The binder, an antibody Fv, covered a patch of helix, strand and loop on a bacterial RNA-binding S4 domain-containing protein, where exposed backbone and acidic side chains lay among hydrophobic ones. All structures and binding effects here were computed, none measured.

Target sequence: MNDPLKIIAELKEEFVELYKILKFEGLVESGGMAKQIIADGQVIVNGEVETRKRKKIIAGDKIEYSGQSIDVKGKKVKP

Starting design: VH: EVQLQQSGPELVKPGASVKVSCKASGYTFTFHVMYWVKQSHGKSLEWIGYINPANGRTSYNQKFKGKATLTVDKSSSTAFMHLNSLTSEDSAVYYCARIEPPYGGGMAYWGQGTSVTVSS VL: DIVLTQSPASLAVSLGQRATISCKASQSLLEFGNNRLNWYQQKPGQPPKLLIYAASNRASAIPARFSGSGSGTDFTLNIHPVQEEDAATYYCQQTLQTPLTFGGGTKLEIK

In silico complex, binder last:
């Protein structure tokens, strides 16, 4: 199922800040918009509203905004 | 107060096109995805697709690809749905709707509906 | 596509009694501890009205006589006690994956 509003994002590092991943994946017009919609309570992380703009997002997290989603995958790491 | 005001009823002939509008007010238009839903008389609801007004990206129910085209005009806070090559099967009430984040994707705000009747 | 099957197609319930409406999903709707199923009420000539989200949470200003329950694939909307204004058609909807889909509807009449 290929849906441009349902994104799989692979992290380059251990985490990424919430407002940055919204901008990097193109769900918002700017970092400023990202910070505002997060502060307004419009962003869901793992089924719960998140208002911390710089929340550390890690592998396994799912971000949702107005029905658009990002499934976050880790970088390749061996046990 | 969030309001979604849709354009008026349409009576059209087979093969024609129609453009339904949905004017949003009471919120920042580019901050919320707009959903479109079809309801044929006496039948259930069908999701048509959604559009992100911030970037114009769309997602369509495969059933409506080629039939419906969703667009927005940011300057007028208006969403549009264009239906082409109309047949009697396109006769329905069409809704725009917006979700509310605390509702887990629930469509909490709806336009009043636009009746499209295709008659030969 | 996720299919939602509602039953019954219609029911008639005496004023003050309990109405029970079923919605069964073709696959689990559970994600991160949330069941991605909504319930709507629709009266003739009106748009749908959101009643219940995430299977069991009442939407704003919805009376407590509406309650949702269930998990995974089996969900129930209960209306108790039924009032005259509850005569309507009720739809379930899943938001787990696109295409978003609705149940076929259940028409409630008051005897």
């Amino acid at each position: 199922m290929n849906d441009p509003l349902k994104i799989i994002a692979e992290l380059k590092e251990e985490f990424v800040e919430l407002y940055k991943i919204l901008k990097f994946e193109g769900l918002v017009e700017s970092g400023g918009m990202a910070k505002q919609i997060i502060a307004d309570g419009q962003v869901i992380v793992n089924g719960e509203v998140e208002t911390r703009k710089r929340k550390k997002i890690i592998a396994g997290d799912k971000i949702e905004y107005s029905g658009q989603s990002i499934d976050v995958k880790g970088k390749k790491v061996k046990p | 107060e969030v309001q979604l005001q849709q354009s008026g009823p349409e009576l059209v002939k087979p093969g024609a096109s129609v453009k339904v509008s949905c004017k949003a007010s009471g919120y920042t238009f580019t901050f919320h995805v707009m959903y479109w839903v079809k309801q044929s008389h006496g039948k259930s609801l069908e999701w048509i697709g959604y559009i992100n007004p911030a970037n114009g990206r769309t997602s369509y129910n495969q059933k409506f690809k080629g039939k419906a085209t969703l667009t927005v005009d940011k300057s007028s806070s208006t969403a549009f749905m264009h239906l082409n090559s109309l047949t009697s099967e396109d006769s329905a009430v069409y809704y725009c709707a917006r979700i509310e984040p605390p509702y887990g994707g629930g469509m909490a705000y709806w336009g009043q509906g636009t009746s499209v009747t295709v008659s030969s | 596509d996720i299919v939602l099957t509602q039953s019954p197609a219609s029911l008639a319930v005496s004023l003050g009694q309990r109405a029970t409406i079923s919605c069964k999903a073709s696959q689990s709707l559970l994600e991160f501890g949330n069941n991605r199923l909504n319930w709507y009420q629709q009266k003739p000539g009106q748009p749908p009205k959101l009643l219940i989200y995430a299977a069991s949470n009442r939407a704003s200003a919805i009376p407590a006589r509406f309650s949702g329950s269930g998990s995974g694939t089996d969900f129930t909307l209960n209306i108790h006690p039924v009032q005259e204004e509850d005569a309507a058609t009720y739809y379930c909807q899943q938001t787990l994956q696109t295409p978003l889909t609705f149940g076929g509807g259940t028409k409630l009449e008051i005897k």

Binder residues carry H: for heavy or L: for light, numbered sequentially along each chain; target residues have no prefix. Each round tested replacements on the working design, the best so far.

In round 1, with N to D at position H:52 and L to D at position L:96, predicted affinity fell sharply. H:N52 had hydrogen-bonded to Q68 and the L27 backbone, while L:L96 only grazed K6. The variant could not be placed reliably. Aspartate cannot donate hydrogen bonds as asparagine does, a possible cause, though the replacements were not separated.

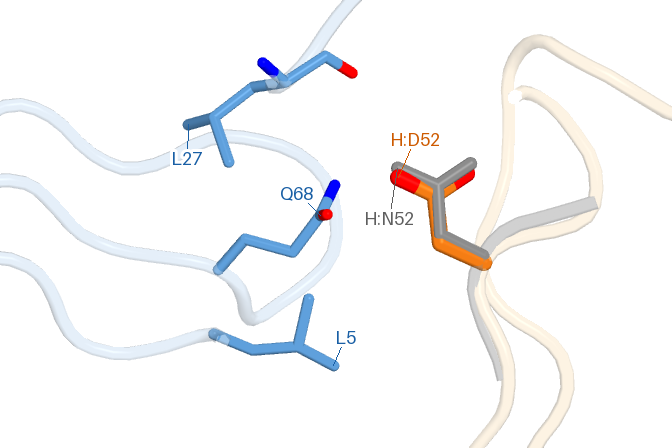
N to D at H:52, laid onto the earlier pose near L5, L27 and Q68, with the old side chain gray, the new one orange and target residues blue. The close-ups each come from a single predicted structure, whose polar contacts are dashed; the text goes by what most predictions agree on, which may be fewer bonds.

Round 2, R to Q at position H:57, amounted to a predicted downgrade. The arginine had rested against L5 and G26 and hydrogen-bonded to the backbone of E25 and G26. Glutamine merely brushed P4, G26 and Q68, suggesting that this backbone needed a longer, positively charged donor.

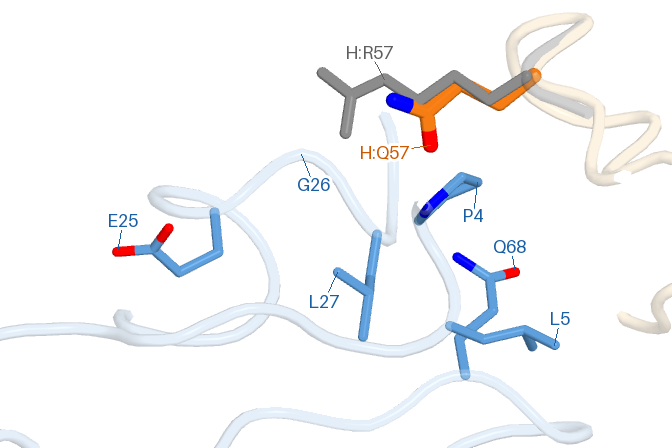
R to Q at H:57, near L5, E25 and G26.

In round 3, N to Q at position H:52 with T to I at position L:98 reduced modelled binding. The longer amide lost the hydrogen bonds to L27 and Q68, and H:R57 lost its bond to G26. Isoleucine lay against D3 but lacked the hydroxyl that had bonded to it. Either replacement could have been costly.

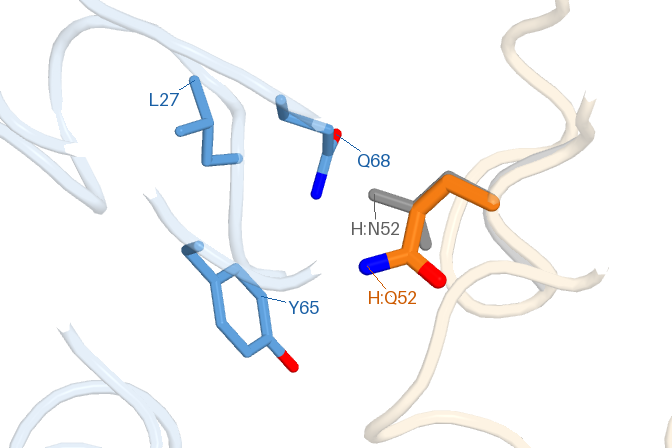
N to Q at H:52, near L27, Y65 and Q68.

Applied in round 4, F to G at position H:31 and P to L at position H:101 were predicted to be very detrimental. Glycine kept the backbone hydrogen bond to Y65 but gave up the ring's packing on M33, Q36 and I37, and H:N52 lost its bond to L27. Leucine retained proline's contact with Q42 and added I44, so the missing ring seemed the likelier cause.

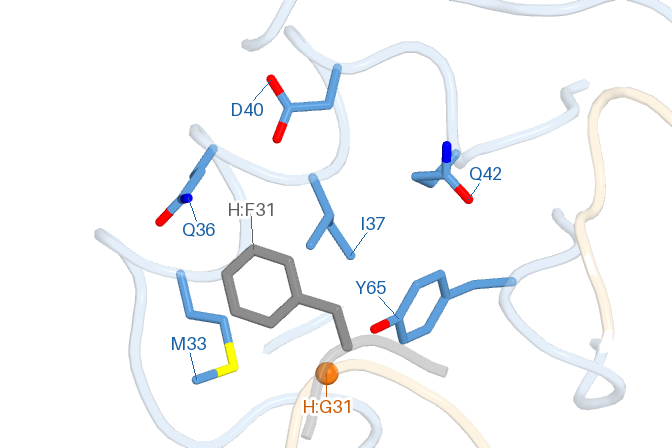
F to G at H:31, near M33, Q36, I37 and Y65.

Round 5 paired T to I at position H:30 with F to V at position L:32, and was computed to fall below the working design. Position H:30 stayed peripheral, while valine no longer reached N46 and K62 as the ring had. H:V33 and H:N52 also let go of Q68. Gains elsewhere, including a salt bridge from L:E31 to K6, apparently did not compensate.

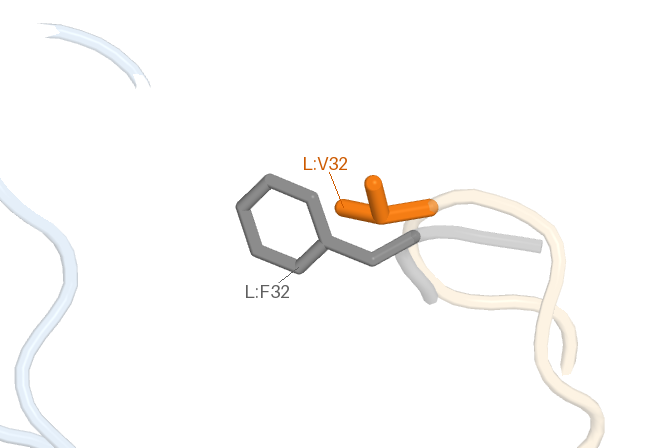
F to V at L:32, with the old binder laid onto the new pose and no target residue close enough to draw.

With T to R at position H:30 and I to N at position H:99 in round 6, expected affinity decreased. Arginine turned a marginal contact into a salt bridge with E29, and asparagine hydrogen-bonded to S66 where isoleucine had packed. These contacts did not explain the decline, although new polar bonds must always repay the cost of shedding water.

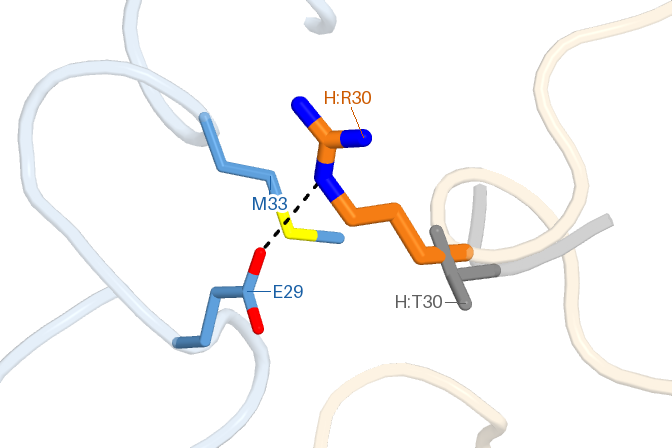
T to R at H:30, near E29 and M33.

Round 7, N to E at position H:55, was a large predicted downgrade. Asparagine had hydrogen-bonded to the G26 backbone, and the variant found no dependable binding position. A negative charge was plausibly unwelcome near backbone carbonyls and the acidic E25 and E29.

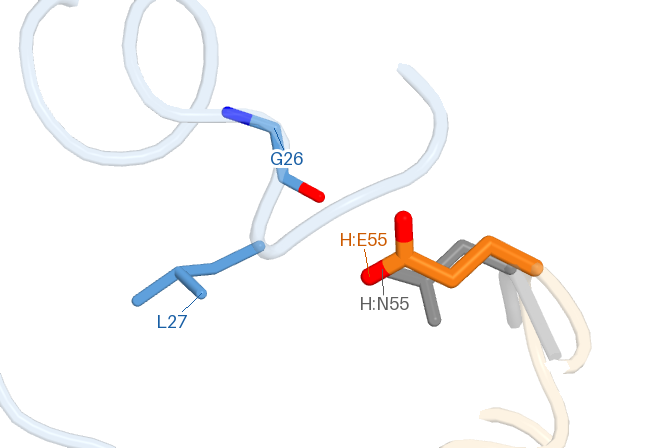
N to E at H:55, laid onto the earlier pose near G26 and L27.

In round 8, N to F at position H:52 with L to Y at position L:96 weakened predicted binding. Phenylalanine pressed against L27, Y65 and Q68 but could not make asparagine's hydrogen bonds, and H:A54 lost contact with M33. Tyrosine made no lasting contact where leucine had grazed K6. Bulk at H:52 seemed a poor substitute for a small amide.

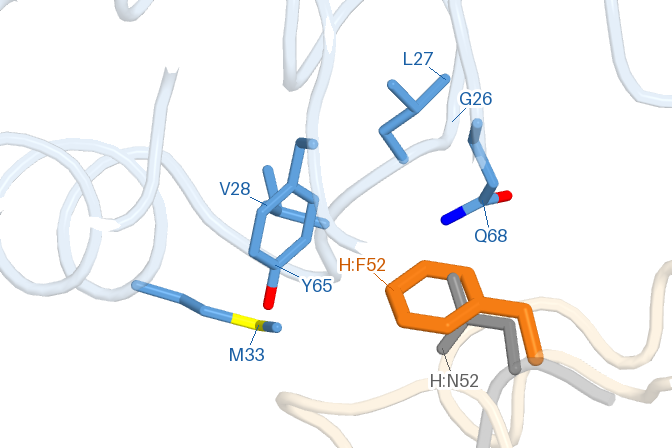
N to F at H:52, near L27, M33, Y65 and Q68.

Applied in round 9, V to R at position H:33 and S to R at position H:59 were modelled as highly detrimental. Valine had sat against S66 and Q68, its backbone bonded to S66, while serine had bonded to D3 and touched L5. No trustworthy complex emerged, perhaps because long arginines crowded these close contacts.

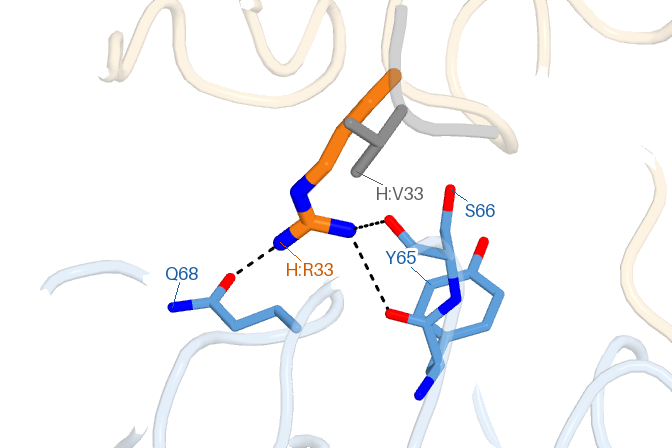
V to R at H:33, near Y65, S66 and Q68.

Round 10 tried R to E at position H:57, which the prediction put far below the working design. Arginine's backbone bonds to E25 and G26 gave way to an uncertain pose. With round 2, this suggested a preference for positive charge here: a neutral amide hurt, and an acid hurt more.

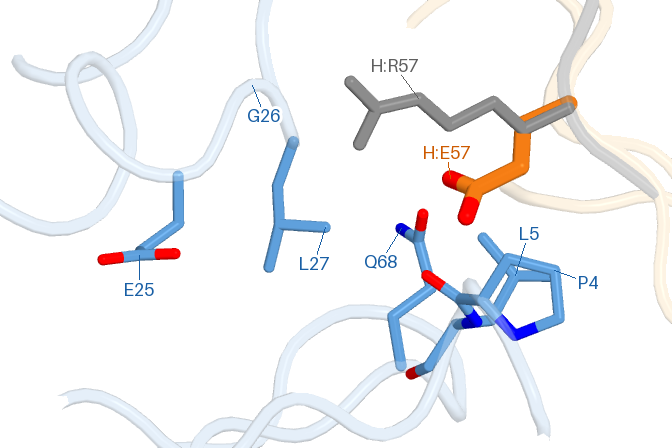
R to E at H:57, laid onto the earlier pose near L5, E25 and G26.

With V to T at position H:33 and A to Y at position H:54 in round 11, computed affinity dropped steeply. The variant could not be positioned with confidence. Threonine resembles the valine that had met S66 and Q68 in size, whereas tyrosine far exceeds the alanine tucked against E29 and M33, making crowding at H:54 a reasonable but unproven explanation.

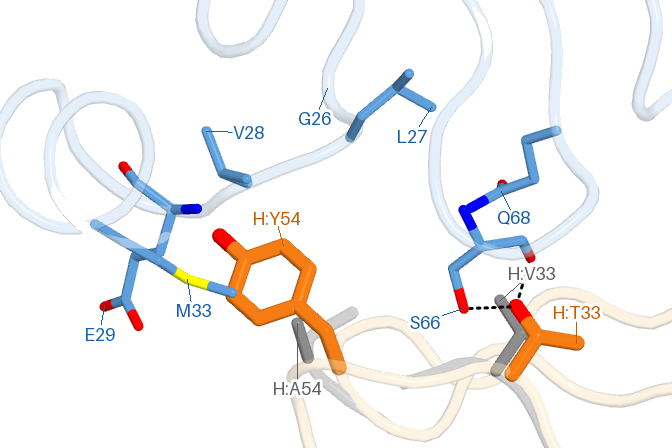
A to Y at H:54 and V to T at H:33, near E29, M33, S66 and Q68.

Round 12, V to A at position H:33 with Y to N at position H:50, was a predicted upgrade. Alanine kept the backbone bond and packing with S66 but left Q68. Asparagine gave up tyrosine's bond to D3 and packing on L5, which L:T98 now contacted. H:R57 and H:S59 also lost bonds to G26 and D3, respectively. The contacts did not account for the gain, though smaller side chains may have eased the fit. Both replacements entered the working design.

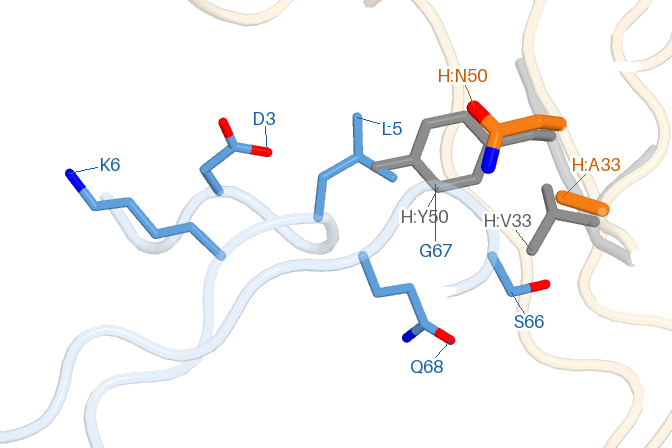
V to A at H:33 and Y to N at H:50, near D3, L5, S66 and Q68.

In round 13, F to L at position L:32 with L to Y at position L:96 lowered modelled binding. Leucine held K62 but lost N46, and L:N34 lost its bond to the G47 backbone. Backbone bonding from the previously idle L:96 to K6, and a salt bridge from L:E31 to K6, were seemingly not enough. As in round 5, the ring at L:32 may have been missed.

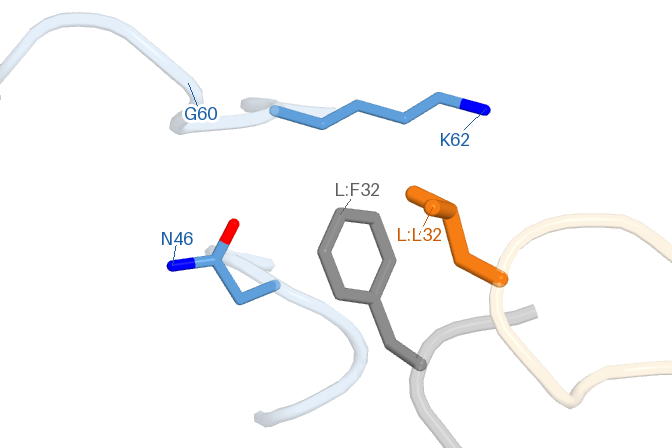
F to L at L:32, near N46, G60 and K62.

Applied in round 14, N to V at position H:55 was predicted to be beneficial. Valine exchanged the hydrogen bond to G26 for packing on L27 and V28, and H:R57 also settled against L27. Given glutamate's result in round 7, this site appeared to prefer a compact nonpolar group. The valine was carried forward.

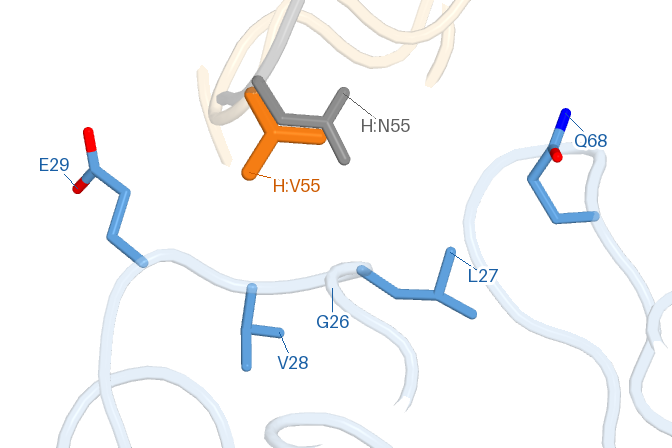
N to V at H:55, near G26, L27 and V28.

Round 15 combined P to A at position H:102 with G to L at position H:104, and was computed to rise above the working design. Position H:102 remained marginal, skimming V49 and no longer G41. Leucine reached I44 and G47, where glycine had offered nothing. H:F31 gained contact with Q42, while H:S59 left L5. The added hydrophobic packing was a likely contributor, though not isolated, and both replacements were kept.

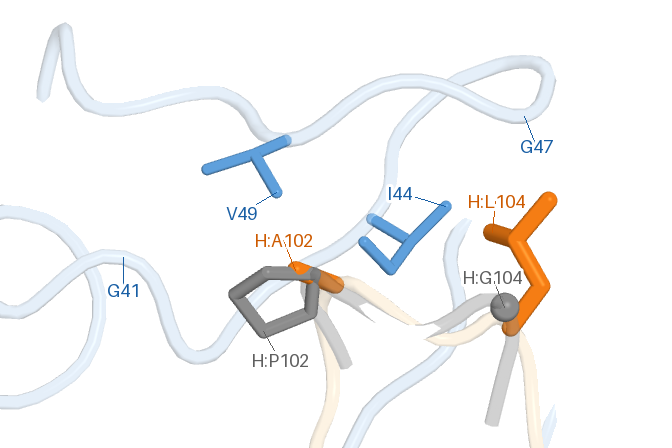
P to A at H:102 and G to L at H:104, near G41, I44, G47 and V49.

With N to Y at position H:50 and T to I at position L:98 in round 16, expected affinity declined. The restored tyrosine bonded to Q68 and the G67 backbone, where asparagine had made only light contact, and H:R57 gained a salt bridge with D3. However, isoleucine forfeited threonine's bonds to D3, and H:F31, H:N52 and H:V55 each lost some packing. Round 3 had also removed this threonine, hinting that its hydroxyl mattered.

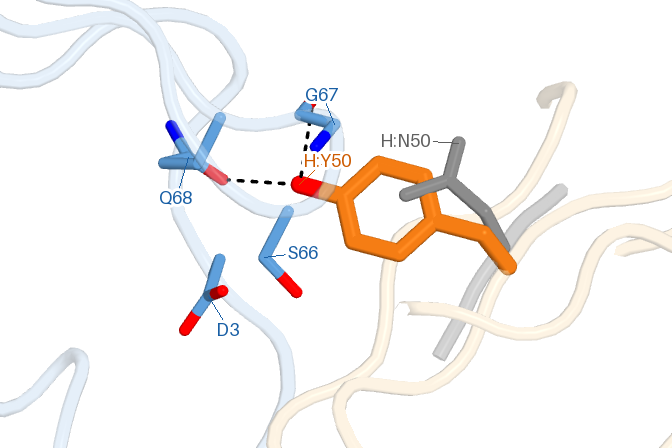
N to Y at H:50, near D3, S66, G67 and Q68.

Round 17, Y to L at position H:35, was a predicted downgrade. By then the tyrosine only skimmed G67, and leucine made no stable contact. H:F31, H:A54 and H:L104 lost packing on Q42, E29 and G47, respectively, while H:H32 gained a bond to Q42 and H:P101 reached I44. The tyrosine may have served mainly to support neighbouring loops.

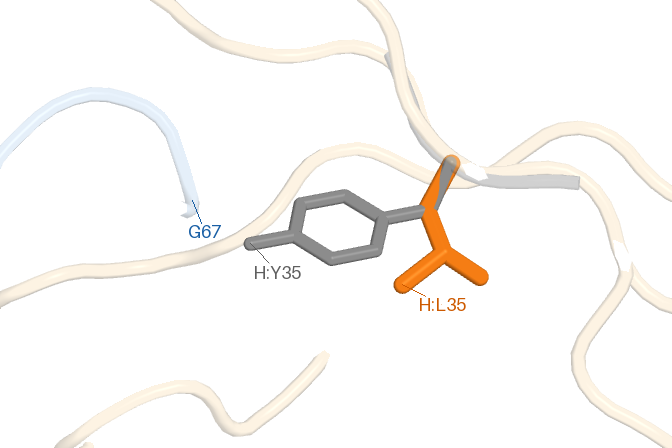
Y to L at H:35, near G67.

The best design overall came from round 15 and carried H:A33, H:N50, H:V55, H:A102 and H:L104, with the light chain unchanged. It was predicted to bind far better than the start, through a confidently modelled interface.

Final design: VH: EVQLQQSGPELVKPGASVKVSCKASGYTFTFHAMYWVKQSHGKSLEWIGNINPAVGRTSYNQKFKGKATLTVDKSSSTAFMHLNSLTSEDSAVYYCARIEPAYLGGMAYWGQGTSVTVSS VL: DIVLTQSPASLAVSLGQRATISCKASQSLLEFGNNRLNWYQQKPGQPPKLLIYAASNRASAIPARFSGSGSGTDFTLNIHPVQEEDAATYYCQQTLQTPLTFGGGTKLEIK

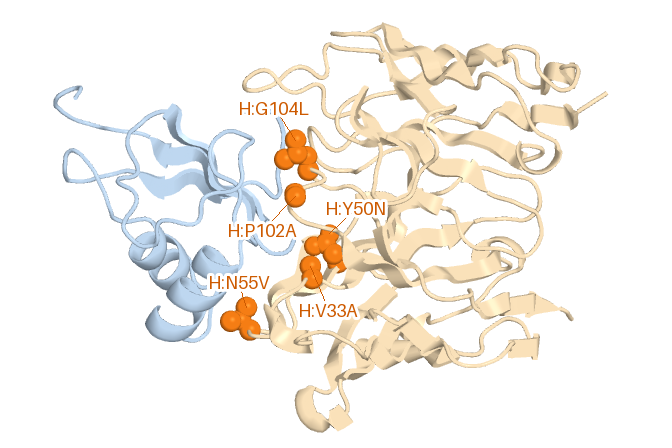
The whole final complex, with the target pale blue, the binder pale orange and side chains that differ from the start as orange spheres.

For this target, the predictions favored a long, positive donor at H:57 facing the E25 backbone, a compact hydrophobic residue at H:55 against L27 and V28, and tyrosine retained at H:35. Single replacements supported each of these.

Paired replacements pointed, less certainly, to aromatic rings at H:31 over M33, Q36 and I37 and at L:32 against N46 and K62. They also favored a short amide at H:52 for the L27 backbone, a hydroxyl at L:98 for D3, leucine at H:104 on I44 (with alanine at H:102), and small residues at H:33, H:50 and H:54. Salt bridges from H:K74 to E29, L:E31 to K62 and L:R36 to E64 persisted but went untested.

The predictions argued against acids facing the stretch from E25 to E29, bulky side chains in the close fits at H:33, H:52 and H:54, and adding polar bonds at the expense of established packing.